Tuning a minibinder against an acyl carrier protein

The target was an acyl carrier protein from Acidobacteriota, with this sequence: MSNQELTERVRGIIAASQHLAPEKVTADSTFEELGIDSLDGINILFAVESEFNINIPDDAAQSIRSVRDVVDGIAKLLDQGQEGQAALRA

The starting design was an 85-residue minibinder: SPEMRRMFRELRANLEADIAFTEAAIKAQGPRTPPMMLKVLQKFEDALEELKGVDPDKNVAQLKYLGALQRRRVVVLKAEVKAAQ

All the structures and binding effects here came from computation, and none was observed in an experiment.

The first variant was R72N, which was predicted to leave the binder holding the target far less tightly. On the binder's third helix, R72 had lain against the target's I42 and F46, formed salt bridges with E49 and D58, and hydrogen-bonded to the backbone of I56. With asparagine, no reliable complex could be modelled. A short, neutral side chain presumably could neither span that greasy surface nor reach the acids beside it.

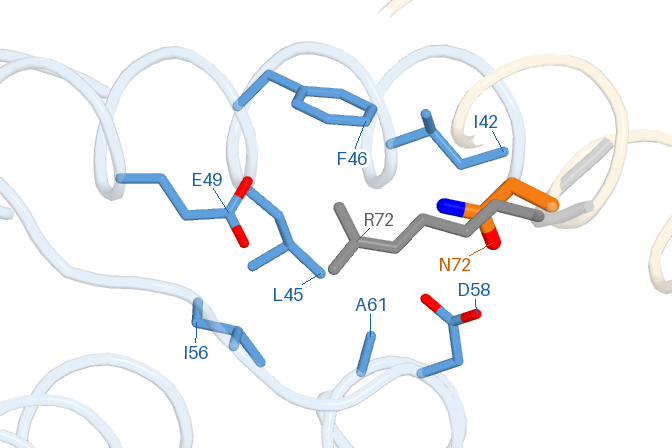
R72N laid onto the earlier design's pose near target I42, F46, E49, I56 and D58, with the old side chain gray, the new one orange and target residues blue. Each close-up shows one of several predicted models, with close polar atoms joined by dashes; some don't hold up in repeat predictions, and the text doesn't count them.

Q70R, also on the third helix, made for a stronger predicted binder and became the working design. Neither glutamine nor arginine kept a steady contact with the target, so the contacts did not explain the gain.

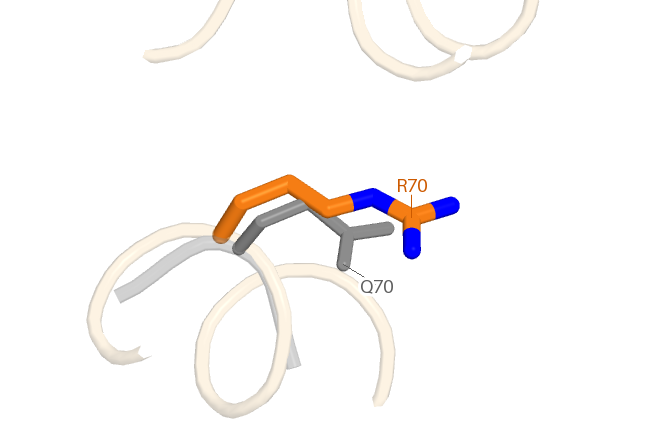
Q70R, with no target residue close enough to be drawn.

R72N was then tried on this new background and, judged against the working design, conferred greatly diminished predicted binding. Again, arginine's hold on the target's I42, F46, E49, I56 and D58 gave way to a complex that could not be placed with confidence. The extra arginine at binder position 70 was apparently no replacement.

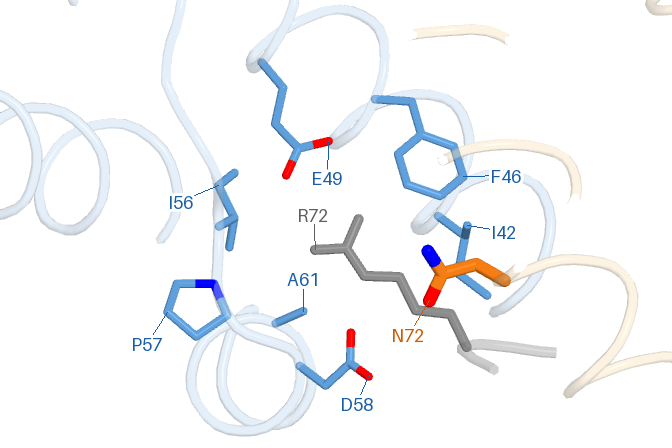
R72N near target I42, F46, E49, I56 and D58.

K39L, on the second helix, was expected to leave the binder attached much more weakly. The binder's K39 had formed a salt bridge with D37 in a target loop, which leucine cannot do. But the variant gave no dependable pose, so it was unclear whether the missing charge or the shape of leucine was responsible.

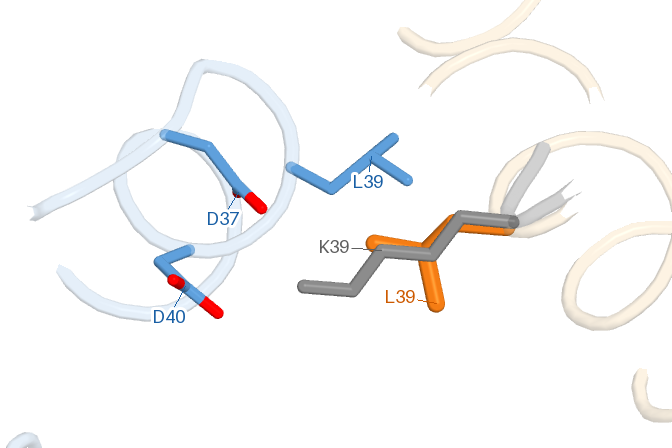
K39L laid onto the earlier design's pose near target D37, L39 and D40.

A68K produced a stronger binder in the prediction and was carried forward. The alanine, on the third helix, had touched only the target's F46. Lysine kept that contact and added a salt bridge with E49 and a hydrogen bond to N55. The likely advantage was a longer side chain whose carbons could rest on the aromatic ring while its polar tip reached the residues beyond.

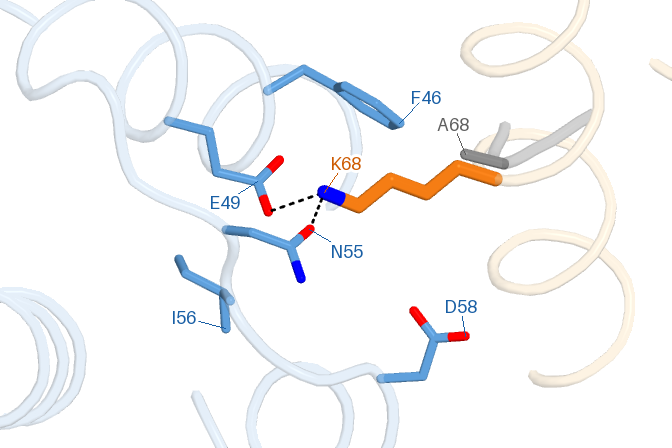
A68K near target F46, E49 and N55.

Next came K43I, which conferred much poorer computed binding than the working design. The binder's K43, on the second helix, had only grazed the target's L39, whereas isoleucine packed against it. The binder's K39 also settled onto that leucine, and its R73 picked up the target's I42 and N43, but its L69 lost hold of F46. Perhaps the new contacts came at the price of a better fit around that ring.

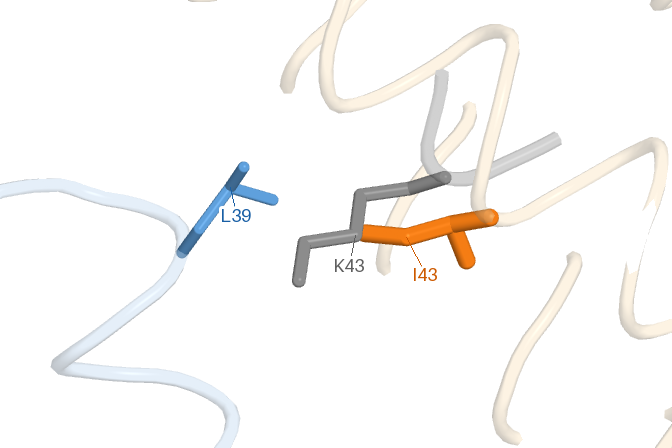
K43I beside target L39.

With R72M, the binder was predicted to bind less tightly. Methionine packed against the target's I42 and F46, but gave up arginine's salt bridges with E49 and D58. The hydrogen bond to the target's I56 backbone passed to the binder's K68. Taken with the asparagine variants, this suggested that a long, greasy side chain could do part of the job at position 72, and that the charged tip did the rest.

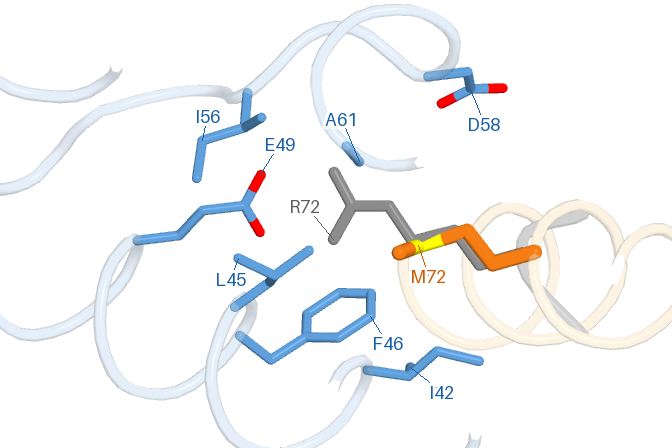
R72M near target I42, F46, E49, I56 and D58.

The pair A25F/K68A left a weaker predicted binder. Position 25, on the first helix, had no lasting contact with the target as either residue. Alanine at 68 still touched the target's F46 but lost the links to E49 and N55. Undoing the earlier gain was the simplest explanation, although an effect of A25F could not be excluded.

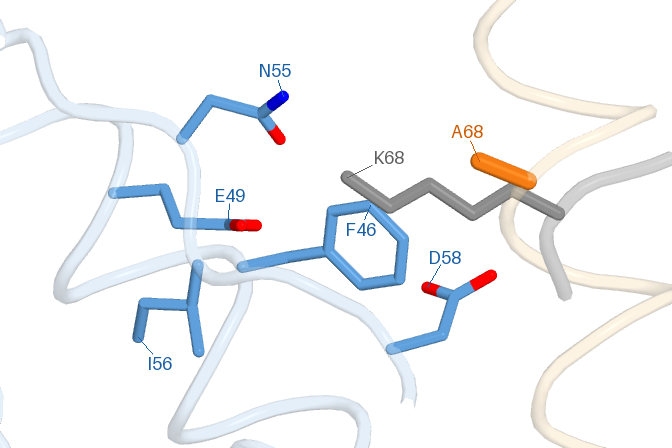
K68A near target F46, E49 and N55.

Set against the working design, L69F brought sharply diminished binding in the model. Leucine, on the third helix, had packed against the target's F46, and the larger phenylalanine scarcely reached it. The binder's K39 and R73 gained contact with the target's L39, and R73 with I42 as well. As with K43I, a large predicted loss accompanied a loosened contact between position 69 and F46, hinting that a snug fit mattered more than size.

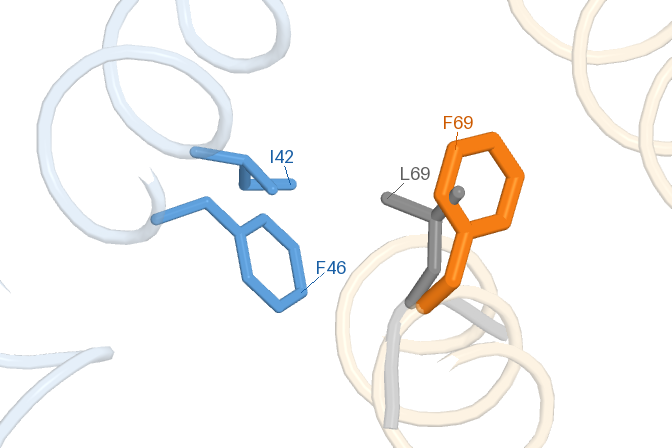
L69F near target I42 and F46.

M7F/R73L was predicted to make the binder grip the target far more tightly, and both substitutions entered the working design. On the first helix, M7 had made no steady contact, but phenylalanine packed against L88, R89 and A90 at the target's C-terminal tail. The binder's M4 and K64 joined it on L88. Position 73, on the third helix, just brushed the target's L39 and I42 both before and after.

Elsewhere, the binder's K39 took over from its V40 and V76 in packing on the target's L39, and R72 lost its salt bridge with D58. The aromatic ring may have given the tail a surface to settle on, but since the substitutions came together, neither could take the credit alone.

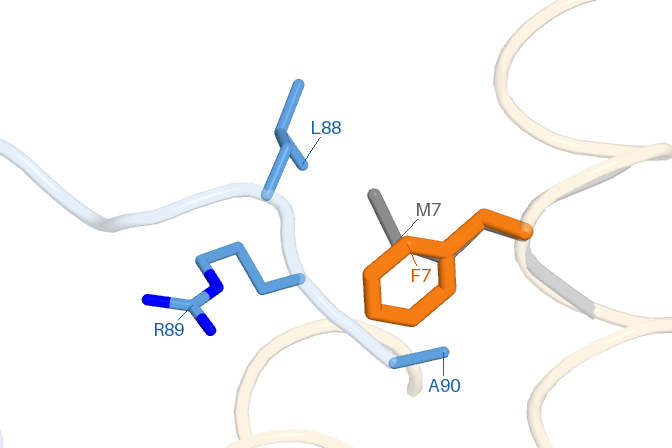
M7F near target L88, R89 and A90, with the old binder laid onto the new pose.

L11I/L73E yielded a far weaker binder by prediction, with no trustworthy pose. The binder's L11, on the first helix, had packed on the target's A90, and L73 had sat at the edge of L39 and I42. Isoleucine branches closer to the backbone and might have disturbed the tail's resting place, while glutamate put a negative charge by a greasy patch on an acidic protein. Either could have done the damage.

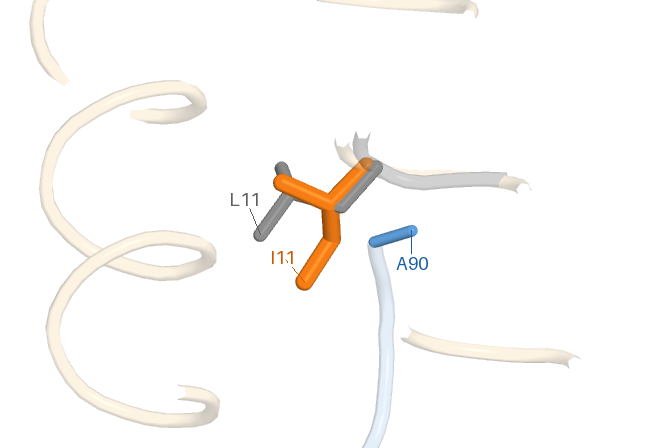
L11I laid onto the earlier design's pose beside target A90.

R71S conferred reduced predicted binding relative to the working design. On the third helix, R71 had packed against the target's D58 and R89, forming a salt bridge with the former and a hydrogen bond to the backbone of the latter, despite their like charges. Serine managed only a hydrogen bond to D58. The binder's R72 regained its salt bridge there, but M4 and F7 let go of the target's L88, and F7 of R89. The arginine seemed to help hold the tail in place.

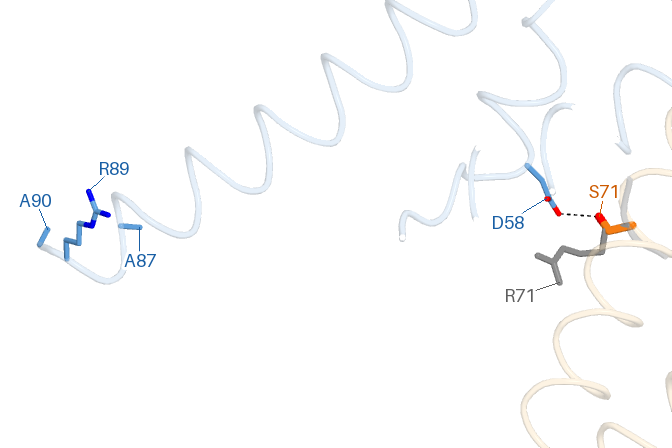
R71S near target D58, R89 and A90.

K39V was expected to leave the binder holding on about as tightly as before, and it was not adopted. Valine kept the packing against the target's L39 while dropping the salt bridge with D37. That salt bridge therefore looked dispensable, at least in this design, and lost charge alone was a doubtful explanation for the earlier K39L result.

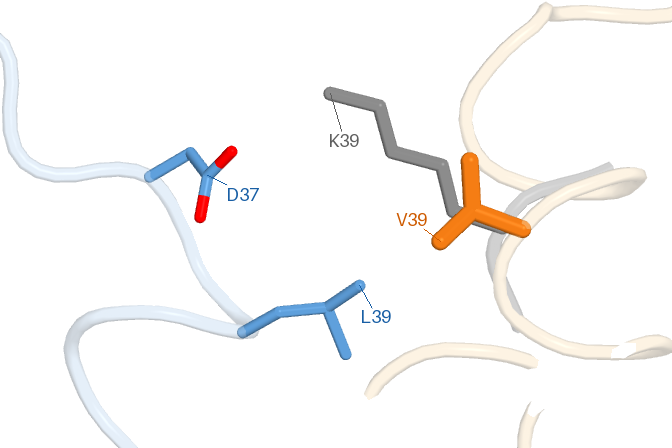
K39V near target D37 and L39.

R71Y left a much weaker binder, according to the model. Tyrosine rested on the target's D58 but had no salt bridge with it and no link to R89. The binder's M4 and F7 lost the same tail contacts as they had with serine. With both a small and a bulky replacement faring badly, arginine's combination of reach, charge and hydrogen bonding appeared to be what suited this site.

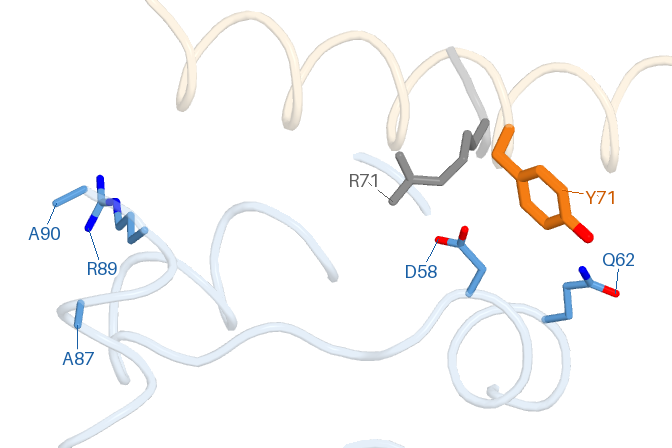
R71Y near target D58, Q62 and R89.

Compared with the working design, K39Y/K68I conferred greatly diminished predicted binding, and no convincing complex emerged. The binder's K39 had engaged the target's D37 and L39, and its K68 had engaged F46, E49 and N55. Tyrosine may have been too bulky at 39, and isoleucine had no polar tip to offer at 68, but their effects could not be separated.

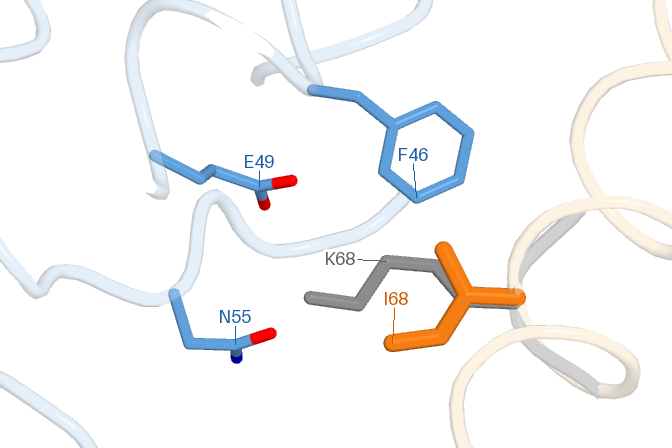
K68I laid onto the earlier design's pose near target F46, E49 and N55.

R70Q/L73R, which restored two starting residues, was predicted to leave the binder far less tightly bound. In the working design, R70 had come to hydrogen-bond with the backbone of the target's A90, and glutamine lost that bond. Position 73 still only skimmed L39 and I42. The binder's V40 and V76 returned to the target's L39, and its R72 to D58, while M4 and F7 came away from L88, and F7 from R89. So F7 was apparently not enough to secure the tail without R70, L73 or both.

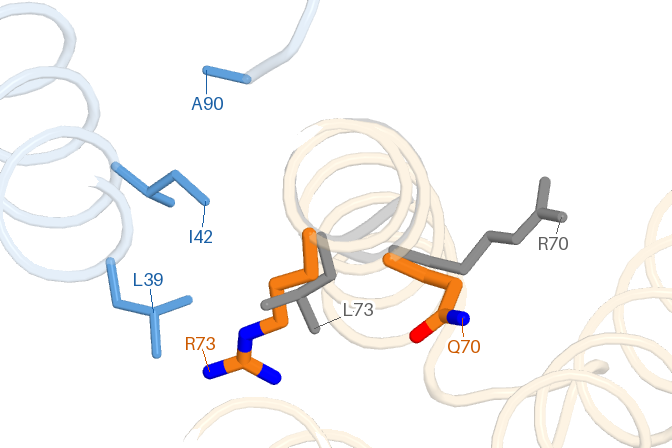
R70Q/L73R near target L39, I42 and A90.

K68Q gave a roughly equal binder in the prediction, and the working design kept its lysine. Glutamine preserved the packing on the target's F46 and the hydrogen bond to N55, without the salt bridge to E49. That suggested the advantage over alanine came more from length and hydrogen bonding than from charge.

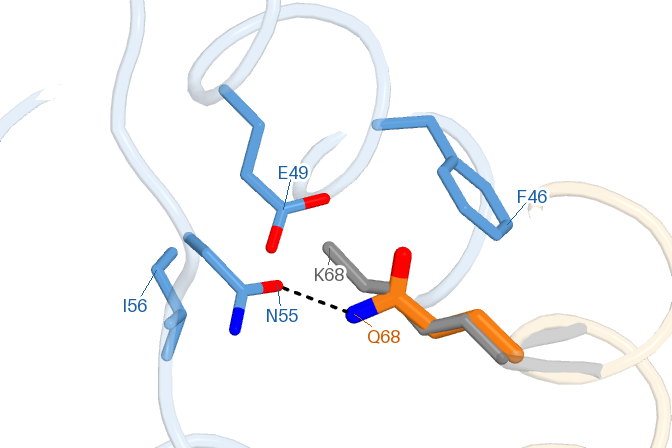
K68Q near target F46, E49 and N55.

The best design overall carried M7F/A68K/Q70R/R73L. It had a confidently modelled interface and was predicted to bind far better than the start. Its sequence was: SPEMRRFFRELRANLEADIAFTEAAIKAQGPRTPPMMLKVLQKFEDALEELKGVDPDKNVAQLKYLGKLRRRLVVVLKAEVKAAQ

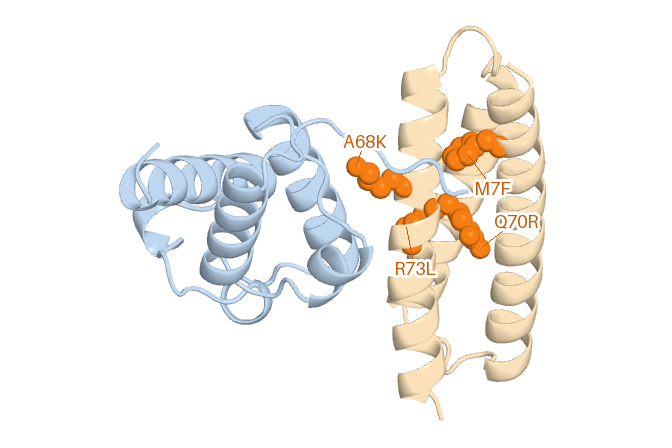
The whole final complex, with the target pale blue, the binder pale orange and the side chains that differ from the start as orange spheres.

So what did this target want? The predictions favored a third helix that covered the target's I42, L45 and F46 and reached the polar residues around them. That meant arginine at binder position 72, leucine rather than phenylalanine at 69, and a long polar residue, lysine or glutamine, at 68. Binder Y65, V75 and V76 also lined the interface, though they were never varied.

They also favored holding the target's tail, L88 to A90, against the binder's M4, F7 and L11, with arginines at 70 and 71 bonding to its backbone. Leucine at 73 belonged to that arrangement, although its own share was never isolated. On the second helix, near the target's D37 and L39, they accepted lysine or valine at 39 and preferred lysine to isoleucine at 43.

The substitutions to avoid were those that replaced R71 or R72, loosened the fit on the target's F46 or released its tail. Leucine at 39 fared badly in an early design, and tyrosine at 39, isoleucine at 11 or 68 and glutamate at 73 remained suspect, having been tried only in pairs. Some salt bridges could go at little predicted cost, and extra hydrophobic contact was no guarantee of a gain.